Designing a minibinder against a Fusarium retrotransposon gag domain-containing protein

Target sequence: MALFSPKREGLAATLSKPGDFLDWEHAYRIQAERLDLQQYLKRKTFLRDKPALPDIRKRKYTKTAQAQRTIRSETQESQESSQDNIQETANGTWVVSDLTEQGQKTFQQDLAFYQLEERIFTDEKKALGTLKDWVLRTVSPSFIRTCCQPHESIYEWHHNFRARCGRSEADETRDARNRYLTLLKTAPKTTSQAIQWLDKWEEALAKGQQRKVPETLYCSS

Starting binder: SEEEIKRRIRRLMERLLRKIYKMIDIGEDGLSPEEEEEFGEEIDEISDELIEAAEELAEELEEEEEE

Every structure and outcome below was predicted by computation, and nothing was measured.

1. When it came to Arg10→His + Leu61→Ala, predicted binding got worse than for the starting binder, the first template. In helix 1, His10 still lay against target Tyr218, though binder Ile9 lost that contact. In helix 2, Ala61 no longer reached target Pro214, suggesting that a methyl group was too short there.

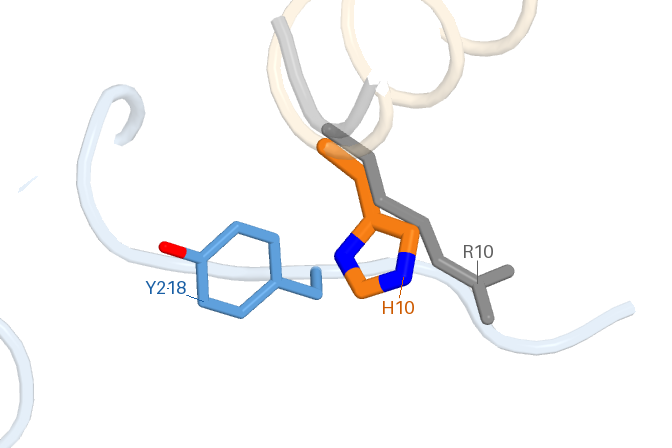
Arg10→His beside target Tyr218, with the old side chain gray, the new one orange and the target blue. These views use one predicted model apiece and draw its polar contacts as dashes; the description keeps to bonds found in a majority of the models.

2. The Met13→Ser + Ile43→Tyr + Ser47→Asp mutant was expected to bind more weakly than the template. Originally, Met13 touched target Leu184, Trp201 and Tyr218, Ile43 met target Ala187, and Ser47 hydrogen-bonded to the backbone of Leu184. The mutant could not be placed reliably, but lost packing or a carboxylate near a hydrophobic surface might have contributed.

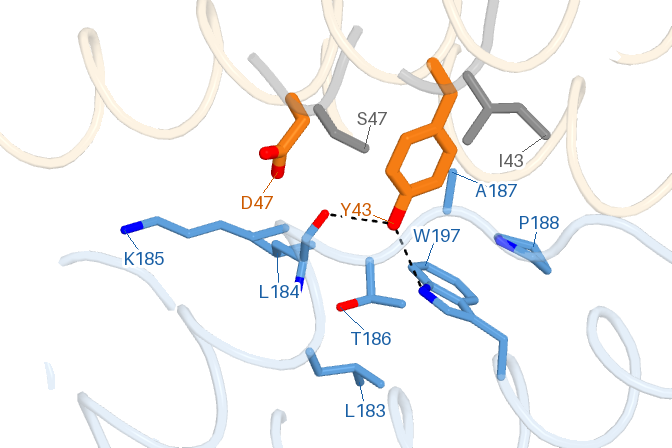
Ile43→Tyr + Ser47→Asp near target Leu184, Ala187 and Pro188.

3. Under Gly40→Tyr + Leu50→Met + Leu61→Trp, the modelled interface became far weaker. These helix 2 positions had grazed target Lys189, rested on Leu184 and covered Pro214, respectively. No dependable complex emerged, so crowding by the aromatic rings was only a possibility.

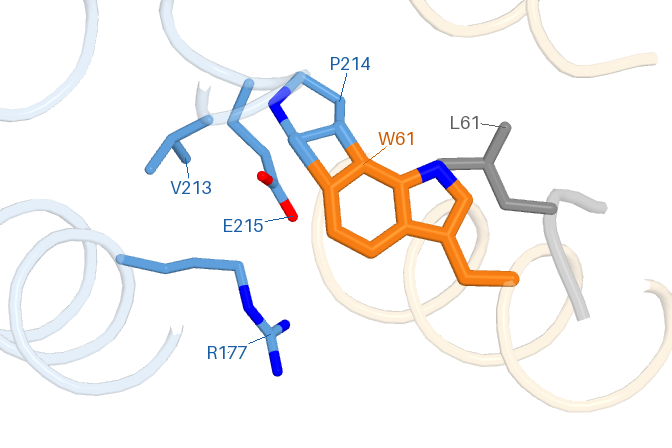
Leu61→Trp near target Pro214 and Glu215.

4. The predicted binding call for Arg10→Trp + Ile20→Met was a loss. Arg10 had lain against target Tyr218, and Ile20 among target Pro188, Trp197 and Leu198. That cluster may have preferred a compact, branched side chain, although the mutant's position was too uncertain to tell.

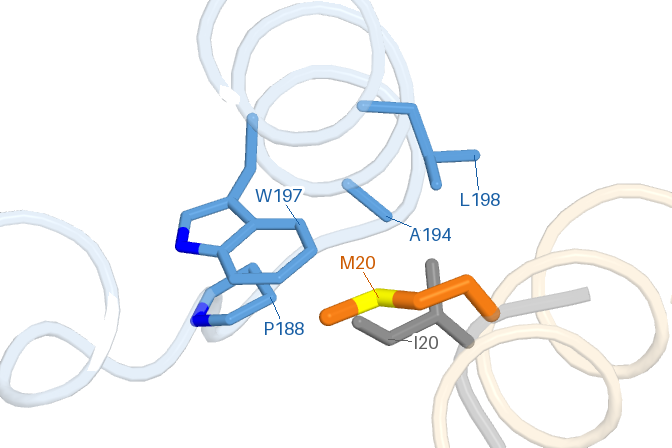
Ile20→Met among target Pro188, Trp197 and Leu198.

5. With Met23→Trp + Gly27→Arg, computed binding got worse. Late in helix 1, Met23 had contacted target Thr190 and Thr191, making a backbone hydrogen bond to the latter, which Gly27 only brushed. The larger replacements may have crowded this spot, but no trustworthy arrangement was found.

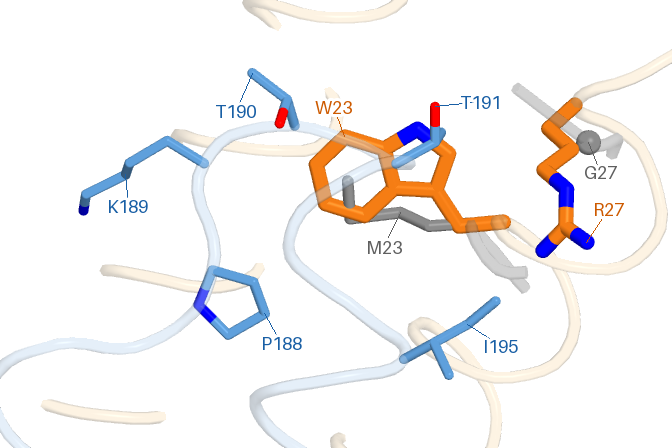
Met23→Trp + Gly27→Arg near target Thr190 and Thr191.

6. The Met13→Gln + Ile20→Val mutant was expected to bind about as well as the template. Gln13 traded methionine's packing for hydrogen bonds to target Tyr180 and the Glu215 backbone, plus contact with Cys219. The smaller Val20 kept target Trp197 but lost Pro188 and Leu198. Gains and losses may have cancelled, and the template stayed.

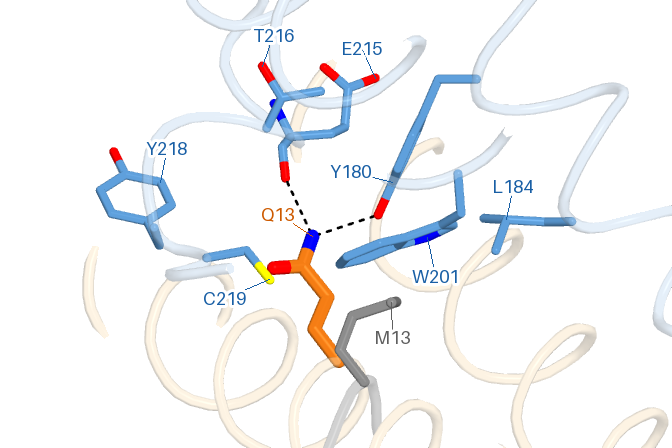
Met13→Gln near target Tyr180, Trp201 and Glu215.

7. Under Leu31→Gln + Leu61→Met, the predicted interface became far stronger, and this mutant became the template. In the binder's loop, Leu31 had skimmed target Thr191, while Gln31 made no lasting contact. Met61 kept target Pro214 and added Leu217, and binder Ala58 now met target Glu215. Methionine's flexible reach was a plausible cause, but removing an exposed leucine could also have helped.

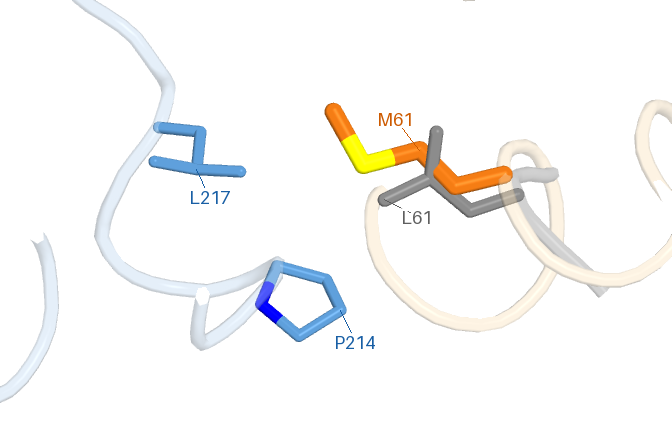
Leu61→Met by target Pro214 and Leu217, with the old binder laid onto the new pose.

8. The computed call for Leu17→Ser + Ile43→Val + Leu57→Lys was a large loss. The original side chains had rested on target Trp201, Ala187 and Tyr218, respectively. Each substitution reduced hydrophobic surface, perhaps too much in combination, though no reliable complex was available to show it.

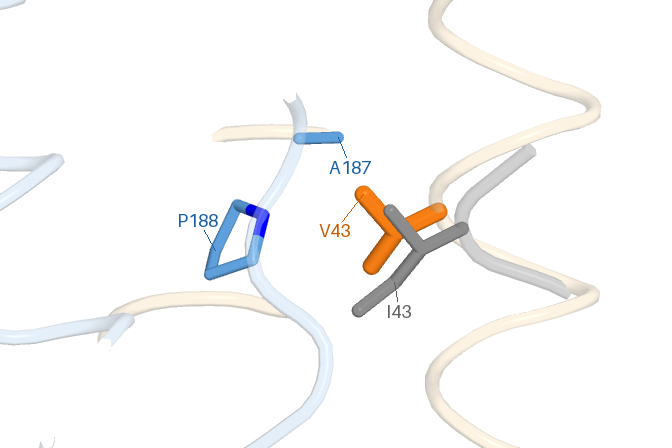
Ile43→Val near target Ala187 and Pro188.

9. As for Met13→Gln + Ala54→Ser, predicted binding got better, and both substitutions entered the template. Gln13 gave up target Tyr218 but stayed on Trp201 and again hydrogen-bonded to Tyr180 and the Glu215 backbone. Ser54 kept alanine's contact with target Glu215 and added a hydrogen bond to it, while its backbone bonded to target Arg177. Polar groups apparently suited this region because they found partners.

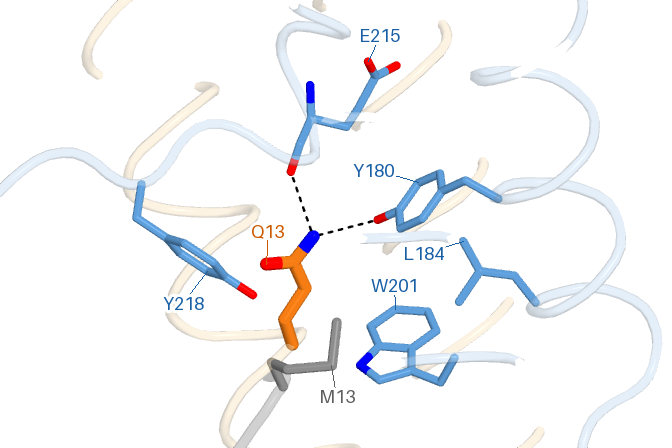
Met13→Gln near target Tyr180, Trp201 and Glu215.

10. The Glu36→Asn + Asp44→Ser + Ala58→Lys mutant was expected to bind on par with the template, which was retained. Position 36 left target Thr190, and position 44 lost its salt bridge to target Lys189. Lys58 pressed against target Arg177 despite their like charges. A new salt bridge from binder Glu55 to Arg177 may have compensated.

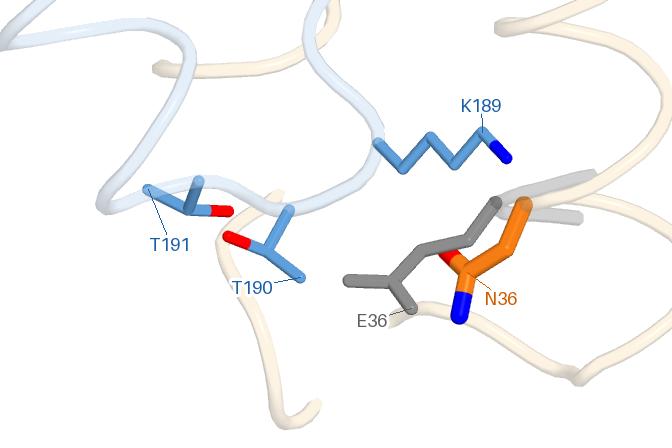
Glu36→Asn near target Lys189, Thr190 and Thr191.

11. Under Glu3→Phe + Leu17→Gln, the modelled interface became neither stronger nor weaker, so neither substitution was kept. Position 3 made no stable contact before or after. Gln17 preserved leucine's packing on target Trp201 and added a hydrogen bond, suggesting that a polar side chain was acceptable beside this ring.

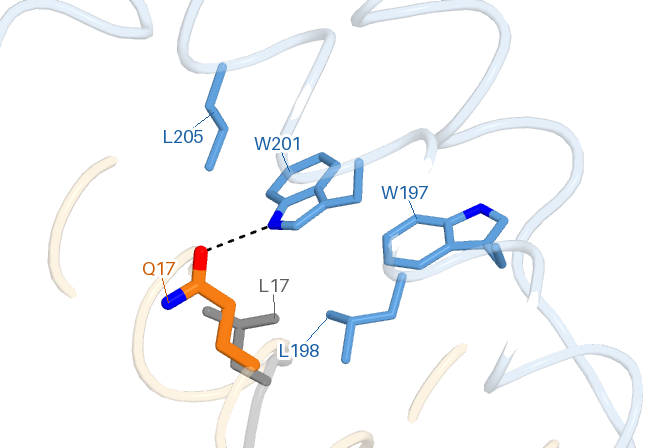
Leu17→Gln beside target Trp201 and Leu198.

12. The predicted call for Ile24→Glu + Glu36→Met was a large loss. Ile24 had nestled among target Ala194, Ile195 and Leu198, while Glu36 touched target Thr190. The mutant had no convincing placement. Burying a charge is costly, making Glu24 the likelier culprit, especially as Glu36 had proved replaceable in mutant 10.

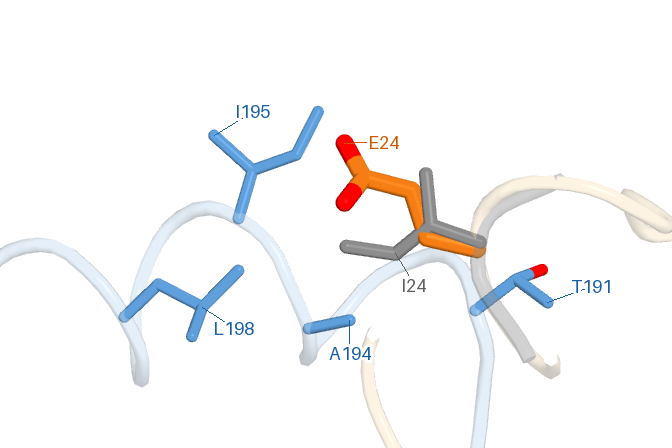
Ile24→Glu among target Ala194, Ile195 and Leu198.

13. With Arg10→Ala + Leu17→Thr + Ser47→Ala, computed binding got better, and all three were carried forward. Ala10 still touched target Tyr218, now joined by binder Glu3 and Arg7. Thr17 replaced packing on target Trp201 with a hydrogen bond. Ala47 lost serine's bond to the backbone of target Leu184 but stayed against that residue. Alanine's preference for helices may have helped, though no substitution could be credited alone.

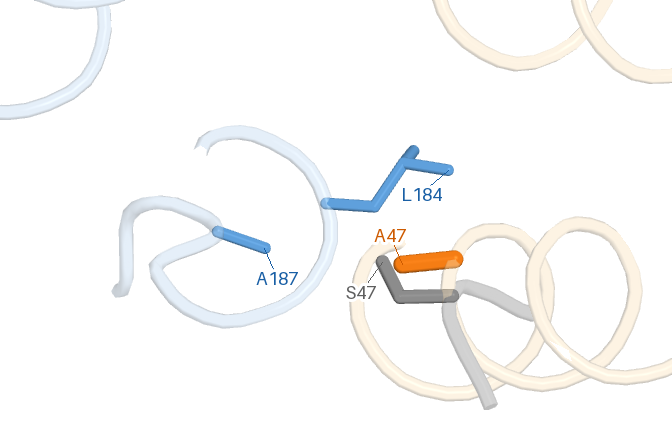
Ser47→Ala beside target Leu184 and Ala187.

14. The Ala10→Gly + Ile20→Glu mutant was expected to bind far more weakly than the template, and its position on the target was unresolved. Glycine removed the methyl group facing target Tyr218 and could have loosened helix 1. Glutamate probably fitted poorly among target Pro188, Trp197 and Leu198, where isoleucine had sat.

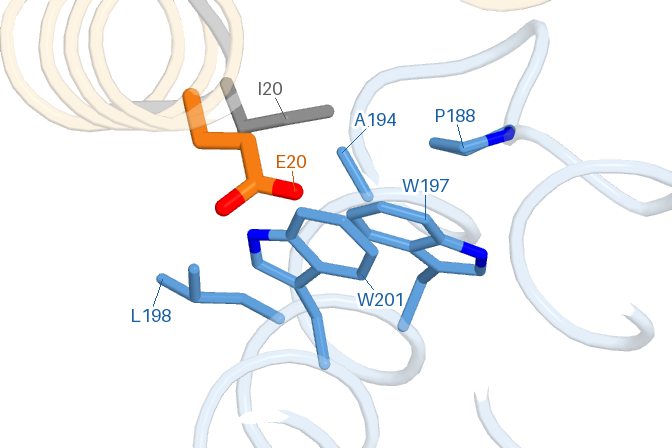
Ile20→Glu near target Pro188, Trp197 and Leu198, with the mutant laid onto the earlier design's pose.

15. Under Arg7→Tyr + Gln13→Met, the predicted interface became weaker. Tyr7 lay against target Tyr218 as arginine had. Met13 touched target Tyr180, Leu205, Glu215 and Thr216 but lacked glutamine's hydrogen bonds. Binder Thr17 also lost its bond to target Trp201, and binder Ser54 switched its bond from target Glu215 to Tyr180. Packing apparently could not replace the polar network.

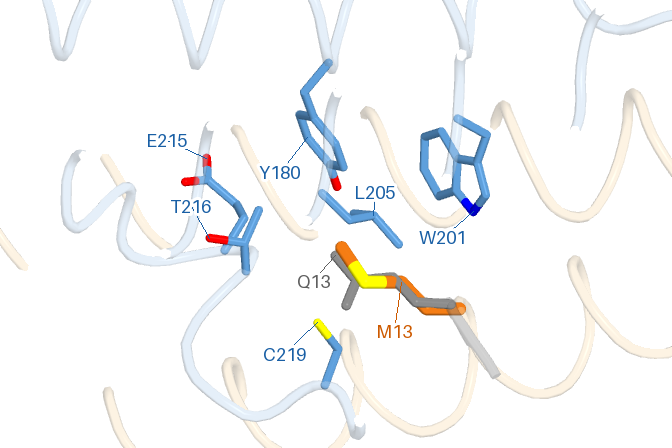
Gln13→Met near target Tyr180, Leu205, Glu215 and Thr216.

16. The computed call for Gln13→Lys + Ala47→Glu was a large loss. Lys13 kept target Trp201 and the bond to the Glu215 backbone, but lost Tyr180 and Leu205. Glu47 remained against target Leu184, placing a charge on a hydrophobic side chain. Either could have hurt, and binder Glu3 and Arg7 also released target Tyr218.

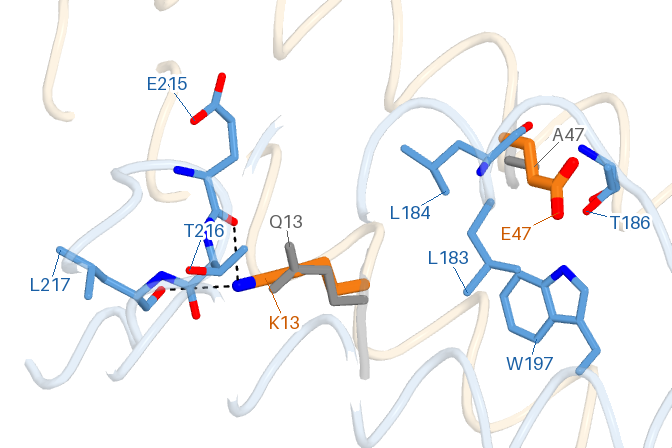
Gln13→Lys + Ala47→Glu near target Leu184 and Glu215.

The best design was mutant 13, predicted to bind far better than the start. It carried Arg10→Ala + Met13→Gln + Leu17→Thr + Leu31→Gln + Ser47→Ala + Ala54→Ser + Leu61→Met.

Final binder: SEEEIKRRIARLQERLTRKIYKMIDIGEDGQSPEEEEEFGEEIDEIADELIEASEELAEEMEEEEEE

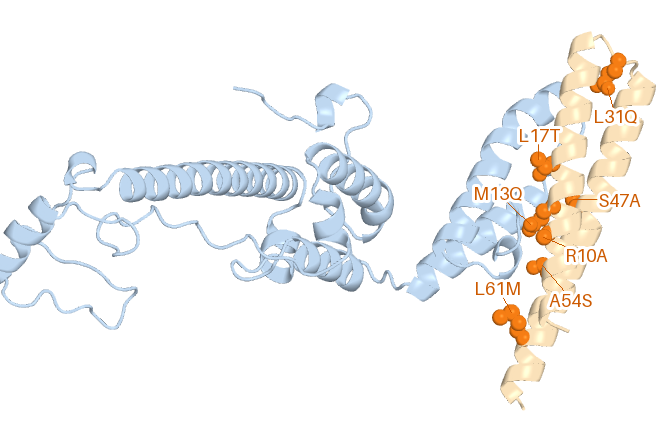
The whole final complex, with the target pale blue, the binder pale orange and side chains that differ from the start as orange spheres.

The predictions favored branched hydrophobic side chains at binder positions 20 and 24, against target Pro188, Ala194, Ile195, Trp197 and Leu198. Beside them, they favored neutral hydrogen-bonding residues: Gln13 for target Tyr180 and the Glu215 backbone, Thr17 for target Trp201, and Ser54 for target Arg177 and Glu215. Alanine sufficed at position 10, facing target Tyr218, and at position 47, which joined binder Leu50 and Ile51 on target Leu184. At the edges, binder Met61 covered target Pro214, and binder Gln31 ultimately hydrogen-bonded to target Thr191.

The predictions disfavored acidic residues at binder positions 20, 24 and 47, lysine at 13, glycine at 10, and tryptophan at 10, 23 or 61. Because substitutions always came in groups, these preferences remained inferences about the individual positions.